# A helical minibinder against primosomal replication protein N

A lysine stands out from the first helix of primosomal replication protein N, a protein from Pasteurellaceae. Its charged tip sits on a long hydrocarbon stem, so it offers a partner both polar and nonpolar surface. Our starting design, a 64-residue minibinder, lays its own first helix against this lysine and the leucines nearby.

Target sequence: MKNLTALIEQLQAKVQQLTLQFAAFSDKKIYAKFDRTLFSEDFESGQFYFDQIQHTLAQIAGLKETEIPQIQFFSEKLLAQCTALSDAINQNNGRKTAPTPKIPSQREKIKHELNQLPPRERLVRYYEALQALNEKINELEDKRDTAHNEQQKAGYQHQIDITLPRRKRCLEAIEVLEEYLSFKEN

Starting binder: SYSAAEITLMIKYMILYMLGASKREIERLKREMRRVLRRDFPDASEEEREEKLKEYLKDALSGQ

Co-folded model of the target and the binder:
Amino acid sequence: MKNLTALIEQLQAKVQQLTLQFAAFSDKKIYAKFDRTLFSEDFESGQFYFDQIQHTLAQIAGLKETEIPQIQFFSEKLLAQCTALSDAINQNNGRKTAPTPKIPSQREKIKHELNQLPPRERLVRYYEALQALNEKINELEDKRDTAHNEQQKAGYQHQIDITLPRRKRCLEAIEVLEEYLSFKEN
Amino acid sequence: SYSAAEITLMIKYMILYMLGASKREIERLKREMRRVLRRDFPDASEEEREEKLKEYLKDALSGQ
């Protein structure tokens, strides 16, 4: 174990730096559900969650250097709290367009092949994709709404959340292509 | 200044360092950092991203 007191002070400073990144959310409700092992309540203010993170830091600071299992437990909790809150704030603050992952090349191949089609045929394909995405989202919402426990609901909600950006991109592609065809044909 | 994702990775490094994590665990974290750097700074060169990774580790332990 390194010098615990000095390391805790450094950790406290870095956690404060993190919460300063989210200062605008201090008095705003965070619309997220959390594991109860991490936070005691859902749908509370950012300040409520900052306070619980600081409480976990205080628990670490109150431990002796010989209490290694307890130090490990609360340190892992602290990290999970910081990660979960950061993820929740990013989801609630609206999505930024993330870089496309390099691993799923299959989607890139399909997009390339679609771009080689004539514009009107491409538009038909986009409408078909939009219909399929709408049907998928409706089905997932029905499953979420009828699920019997929070873990199942969260699973379906996650699938909805990853599908919505795909629908948005499809709608944007349709809008661009319709605008192009309107200009070119008129 | 650092994004929340960058600060969270530095916090993870600080916790692993505090707990005396193995070299294997530290290298696993560095791979995670590199993945996030490629995601968040895709236009940077690999050399530039490696310099930023070194900066994270230095800042995490500098005690500022």

All structures and binding effects here are computed rather than measured, and they may be mistaken. Each mutant carries one replacement and is compared with the incumbent, the best design up to that point.

## The central face of helix 1

Binder Met14 lies against target Gln10, Leu11 and Lys14, the lysine just described. The first mutant, Met14Gln, exchanges it for a polar side chain of similar length. The predicted stability of the complex is essentially unchanged, and the starting design remains the incumbent. The glutamine still rests on target Leu11 and Lys14 and forms a hydrogen bond to the backbone of target Gln10, which may compensate for its less hydrophobic surface.

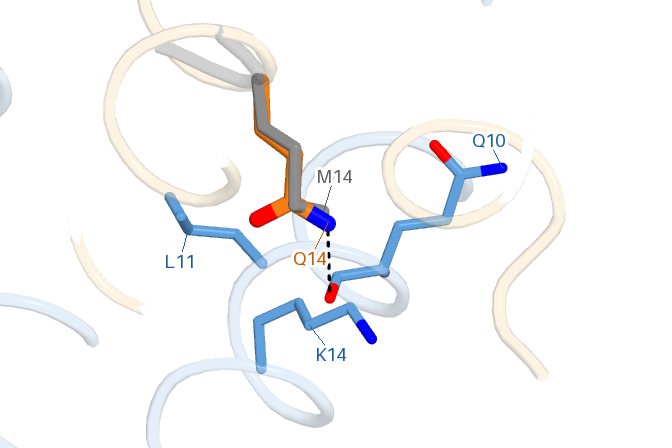
Met14Gln beside target Gln10, Leu11 and Lys14, with the old binder laid onto the new pose; in all close-ups the old side chain is gray, the new one orange and the target's residues blue. Throughout, dashed lines are the polar contacts of just the one model drawn; the text goes by what most predictions agree on, which may be fewer bonds.

One turn along, binder Met18 touches target Leu4 and Leu7. Met18Ala trims it to a methyl group. This replacement is predicted to stabilize the complex, and the mutant becomes the incumbent. The alanine keeps the contact with target Leu7, and its backbone forms a hydrogen bond with that of target Lys2. Farther away, binder Thr8 meets target Cys82, binder Ile11 trades target Val15 and Leu18 for Leu79, and binder Ile7 loses target Gln21. Removing bulk apparently lets the main chains approach and the helix settle differently.

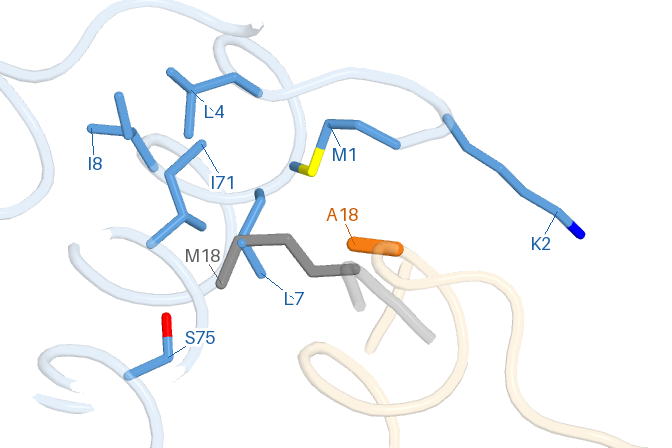
Met18Ala, with target Met1, Lys2, Leu4, Leu7, Ile71 and Ser75 among the surrounding residues.

Binder Lys12 leans on target Leu79. Lys12Val substitutes a short, branched hydrocarbon and is predicted to destabilize the complex severely. The mutant cannot be placed on the target with confidence. Valine may lack the reach of the lysine stem, and its branching next to the backbone is poorly suited to a helix.

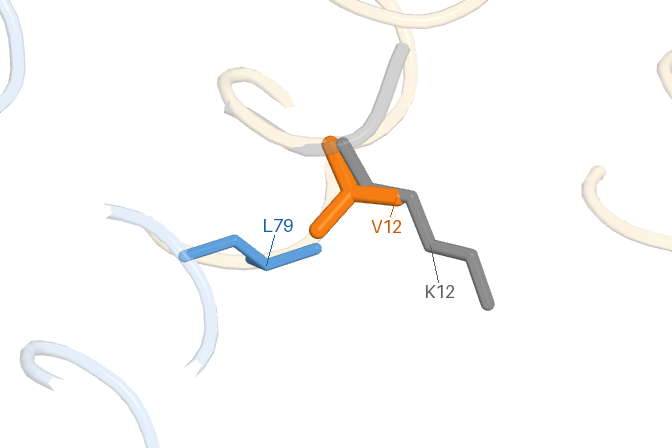
Lys12Val near target Leu79, with the mutant laid onto the earlier design's pose.

## The two ends of helix 1

In the loop before the helix, binder Ser3 only grazes target Gln21. For Ser3Leu, the prediction is a large destabilization, with no dependable binding arrangement. So marginal a contact does not explain the result. Serine often caps the start of a helix by hydrogen bonding to its backbone, and leucine may remove that support.

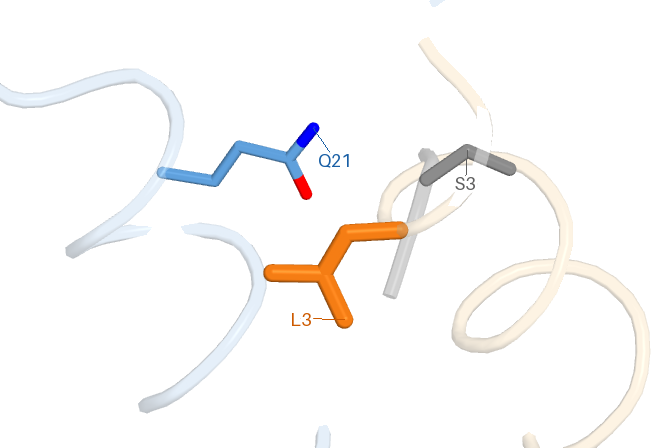
Ser3Leu near target Gln21, with the mutant laid onto the earlier design's pose.

Toward the other end, binder Tyr17 rests against target Lys2. Tyr17Leu replaces the ring with a smaller aliphatic group, and the complex is predicted to be much less stable. The leucine hardly reaches target Lys2. Although binder Ile15 gains target Leu11, binder Met14 loses it, and binder Thr8 and Ile11 part from target Cys82 and Leu79, respectively. The broad ring may hold this end in a position on which the rest of the helix depends.

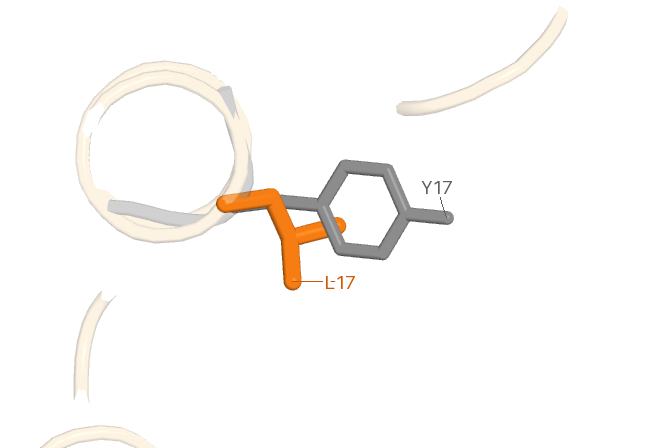
Tyr17Leu, with the old binder laid onto the new pose and no target residue close enough to be drawn.

Binder Ala4 touches target Phe22, and Ala4Met extends a long, flexible side chain from this spot. The replacement is predicted to destabilize the complex. Yet the methionine reaches target Leu18, Phe22, Leu85, Ser86 and Ile89. Binder Thr8 also gains target Thr83, while binder Ile11 shifts from target Leu79 to Leu11. Making room for the methionine may displace the helix, at a cost that the added contacts do not repay.

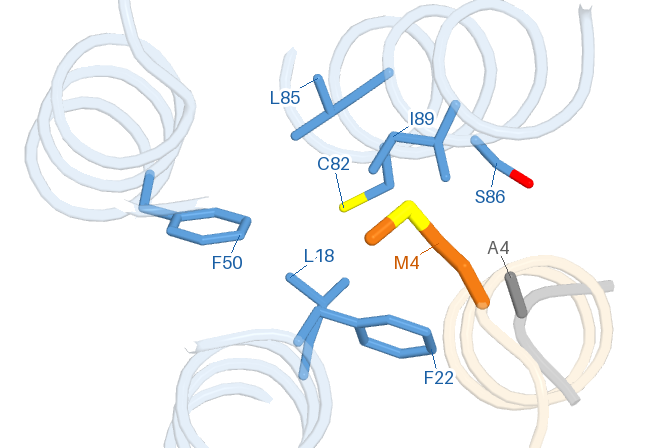
Ala4Met among target Leu18, Phe22, Phe50, Cys82, Leu85, Ser86 and Ile89.

Binder Leu19 lies against target Gln72. Leu19Tyr introduces a larger ring bearing a hydroxyl, and a marked destabilization is predicted. Locally the tyrosine looks well placed, touching target Ile71 and Gln72 and hydrogen bonding to the backbone of the latter. Binder Ile15 also picks up target Leu11. However, the backbone bond from binder Ala18 to target Lys2 disappears, as do the contacts of binder Thr8 with target Cys82 and binder Ile11 with target Leu79. The ring probably pushes the helix out of the seating it gained with Ala18.

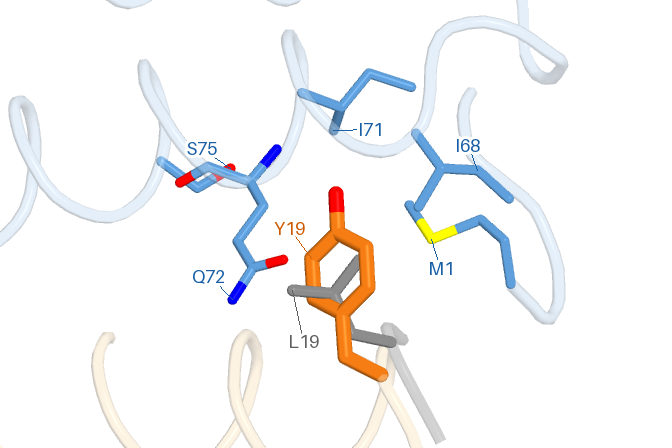
Leu19Tyr with target Met1, Ile68, Ile71, Gln72 and Ser75.

## The binder's C-terminus

On helix 3, binder Leu61 uses its backbone to form a hydrogen bond with target Gln10. Leu61Val shortens the side chain and moves its branch closer to the main chain. This is predicted to destabilize the complex greatly. The hydrogen bond survives, so the contacts leave the loss unexplained. Leucine may matter for the binder's own packing, or because it favors a helix more than valine does.

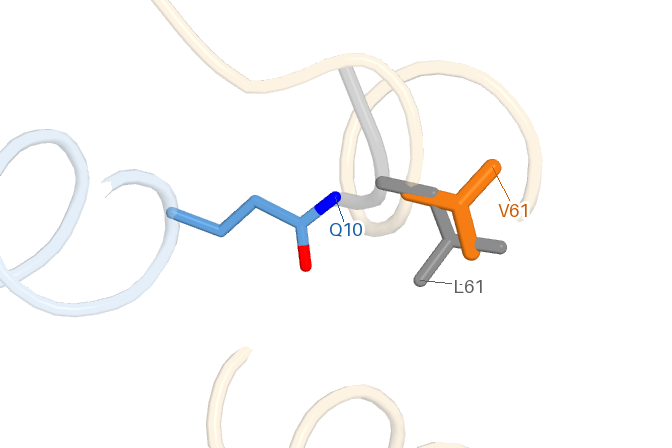
Leu61Val next to target Gln10.

The terminal residue, binder Gln64, brushes target Ala13, Lys14 and Gln17. With Gln64Leu, the complex is predicted to lose stability. The leucine lies elsewhere, against target Ala6 and Leu7, and binder Ser62 takes over from Leu61 in hydrogen bonding to target Gln10. Binder Ile15 gains target Leu11 as well. A hydrophobic end seems to draw the tail toward nonpolar surface and away from a more favorable position.

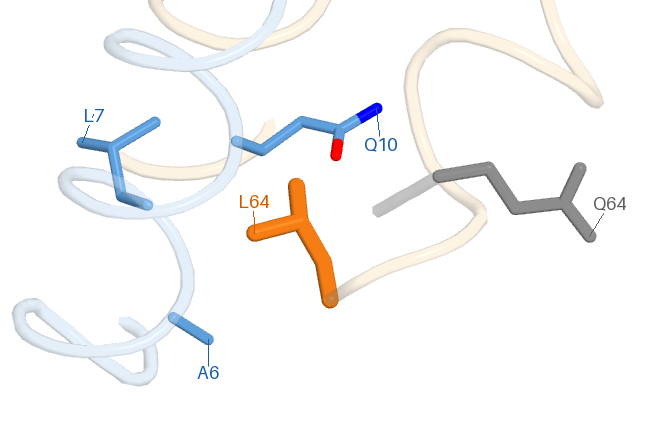
Gln64Leu with target Ala6, Leu7 and Gln10, the old binder laid onto the new pose.

## Helix 1 opposite the target's N-terminal stretch

The incumbent, still the Met18Ala design, has binder Tyr17 against target Lys2. Tyr17Arg puts a long, positively charged side chain there and is predicted to destabilize the complex sharply. The arginine finds no lasting partner. Binder Ala18 now touches target Met1 but loses its backbone bond to Lys2, and binder Ile11 leaves target Leu79 while binder Ile15 gains target Leu11. Repulsion from the lysine may contribute, but neutral leucine also fares badly, so the missing aromatic ring is the likelier common cause.

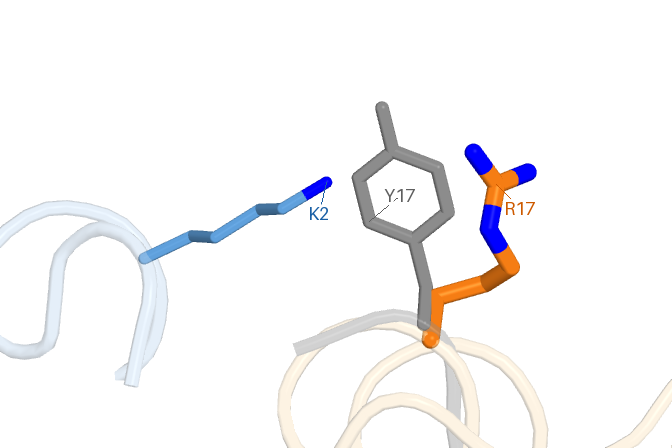
Tyr17Arg near target Lys2.

Met14Lys places a charge where the binder's methionine meets target Gln10, Leu11 and Lys14. The prediction is a far less stable complex, and no reliable pose emerges. Glutamine is tolerated here in the starting design, so polarity alone is unlikely to be the trouble. More probably, a positive charge is costly to bury beside target Leu11 and close to the target's own Lys14.

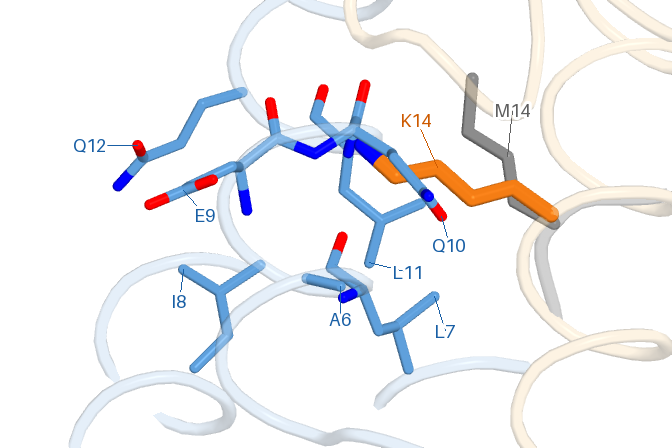
Met14Lys beside the target stretch from Ala6 to Gln12, with the mutant laid onto the earlier design's pose.

Binder Ala18 touches target Leu7 and shares a backbone hydrogen bond with target Lys2. Ala18Pro keeps the residue compact but ties its side chain to the main chain. Severe destabilization is predicted, and the binder's position becomes uncertain. Proline lacks an amide hydrogen and tends to bend helices, so it probably distorts the very stretch of backbone that alanine brings up to the target.

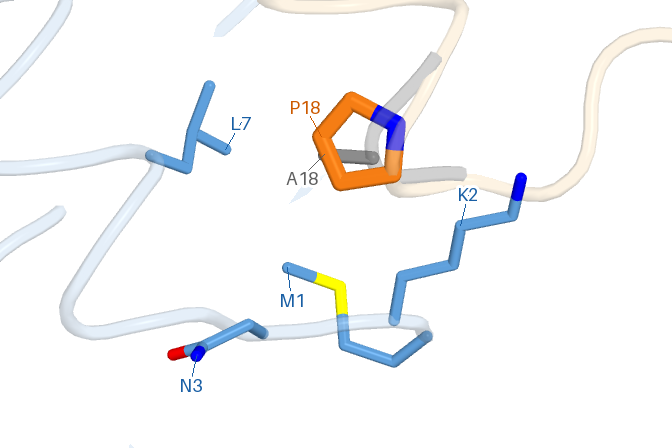
Ala18Pro near target Met1, Lys2, Asn3 and Leu7, with the mutant laid onto the earlier design's pose.

## Around target Leu79, Cys82 and Gln10

Lys12Gln gives the binder a neutral, somewhat shorter side chain where its lysine meets target Leu79. It is predicted to destabilize the complex, though less than valine does. The glutamine preserves the contact with target Leu79, which fits the idea that an extended side chain suits this position. The remaining loss is not evident from the contacts and may reflect lysine's extra length or its charge.

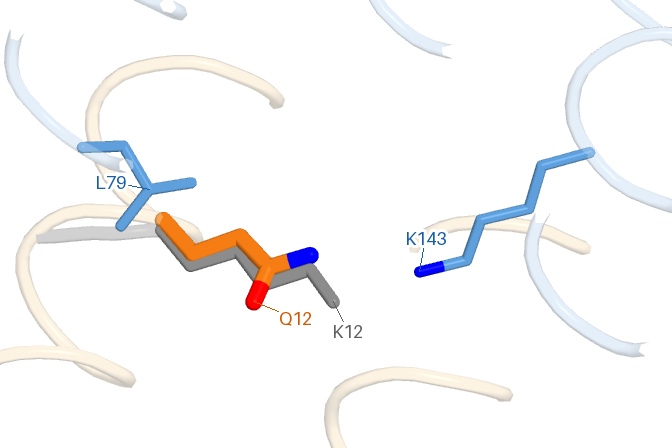
Lys12Gln with target Leu79 and Lys143, the old binder laid onto the new pose.

Binder Thr8 sits against target Cys82, and Thr8His replaces it with a polar aromatic ring. The predicted result is a large destabilization, with no trustworthy placement of the binder. The rigid imidazole may be too wide for the space, or too polar to bury there.

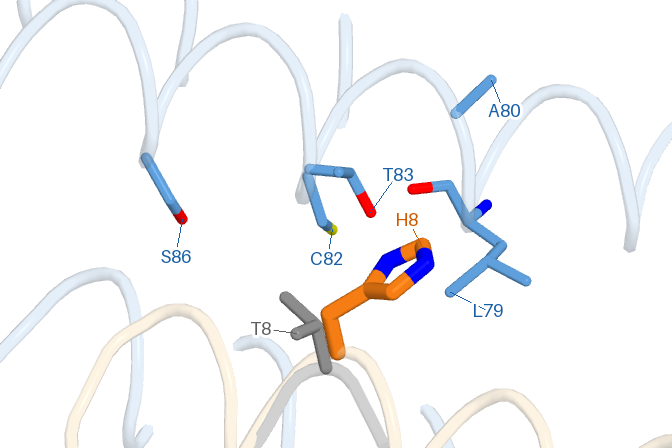
Thr8His near target Leu79, Ala80, Cys82, Thr83 and Ser86, with the mutant laid onto the earlier design's pose.

At the same contact with target Cys82, Thr8Ile keeps threonine's branched shape but exchanges the hydroxyl for an ethyl group. This mutant is predicted to stabilize the complex and takes over as the incumbent, carrying Ala18 with it. The isoleucine retains target Cys82 and extends to target Leu18. Binder Ile7 regains target Gln21, and binder Ile15 gains target Leu11. Taken with histidine, this suggests a nonpolar hollow that accepts a modestly larger aliphatic group.

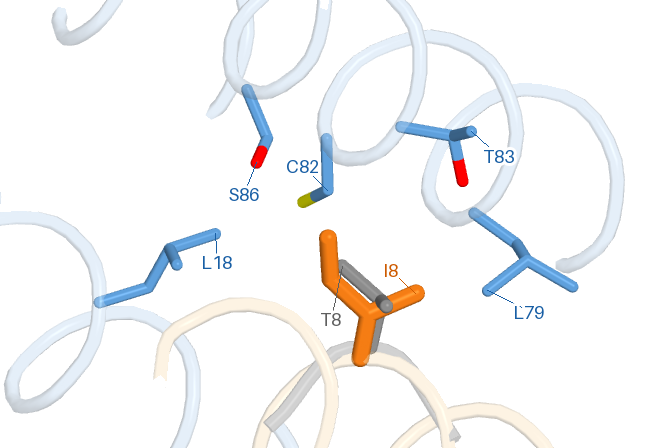
Thr8Ile among target Leu18, Leu79, Cys82, Thr83 and Ser86.

In this new incumbent, the backbone of binder Leu61 still bonds to target Gln10, and Leu61Val is tested in that setting. Once more, the complex is predicted to be strongly destabilized. This time the valine keeps no steady contact with the target. Since the penalty appears with or without the hydrogen bond, an effect on the binder's own structure remains the more plausible cause.

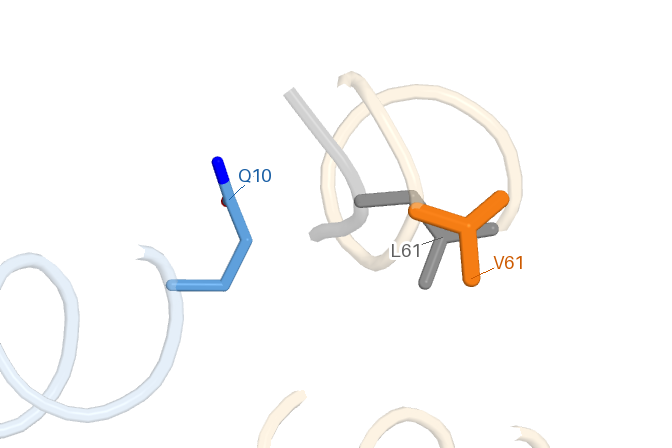
Leu61Val in the Ile8 background, near target Gln10.

Binder Ile15 lies against target Leu11 and Ser75. Ile15Glu brings a carboxylate to this spot and is predicted to destabilize the complex profoundly. The mutant has no well-defined place on the target. The likely cost is twofold: hydrophobic contact is lost, and a charge must shed its water beside a leucine.

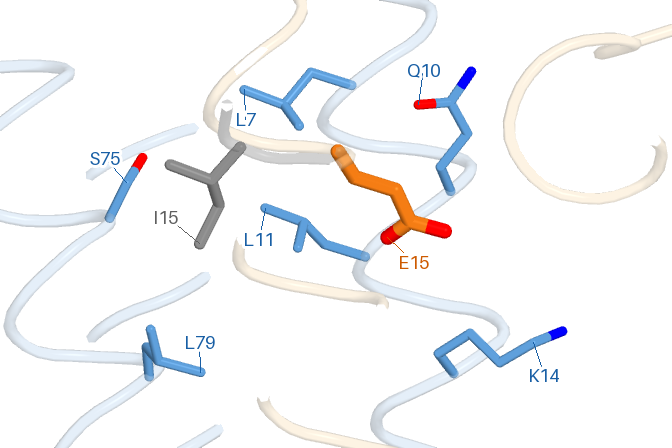
Ile15Glu near target Leu7, Gln10, Leu11, Lys14, Ser75 and Leu79, with the mutant laid onto the earlier design's pose.

## The whole interface

The best design carries Met18Ala and Thr8Ile. It is predicted to form a much more stable complex than the starting design, and its interface is modelled with confidence.

Final binder: SYSAAEIILMIKYMILYALGASKREIERLKREMRRVLRRDFPDASEEEREEKLKEYLKDALSGQ

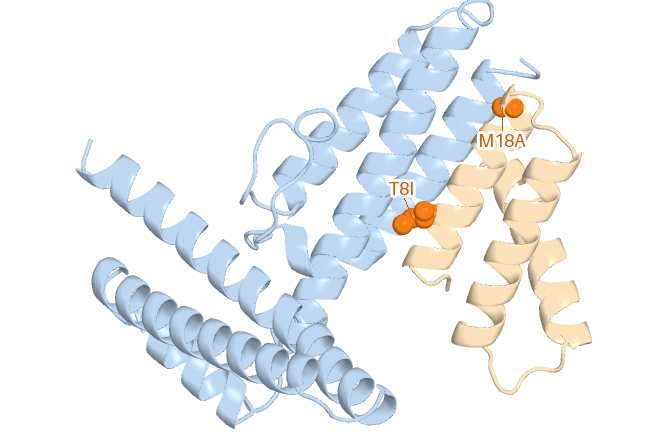
The final complex, with the target in pale blue, the binder in pale orange and the side chains that differ from the start as orange spheres.

Helix 1 carries most of this interface. Binder Ile7, Met10, Ile11 and Met14 gather around target Lys14, while binder Asp59 forms a salt bridge with its tip. Backbone hydrogen bonds secure the edges, from binder Tyr2 to target Gln21, Ala18 to target Lys2, Leu61 to target Gln10, and Gln64 to target Lys14 and Gln17.

The predictions favor branched hydrophobic side chains at binder position 8, facing target Leu18 and Cys82, and at position 15, facing target Leu11 and Ser75. They favor a neutral residue at 14, where methionine and glutamine perform alike, a long lysine at 12 against target Leu79, and an aromatic ring at 17 against target Lys2. Alanine is preferred to methionine at both 4 and 18, and Ser3, Leu19, Leu61 and Gln64 are best retained, even where their side chains hardly touch the target.

The predictions disfavor positive charge at binder positions 14 and 17, negative charge at 15, added rings at 8 and 19, proline at 18, and valine at 12 or 61. Above all, they favor side chains that let the whole helix sit closely over those that gain local contacts while shifting it.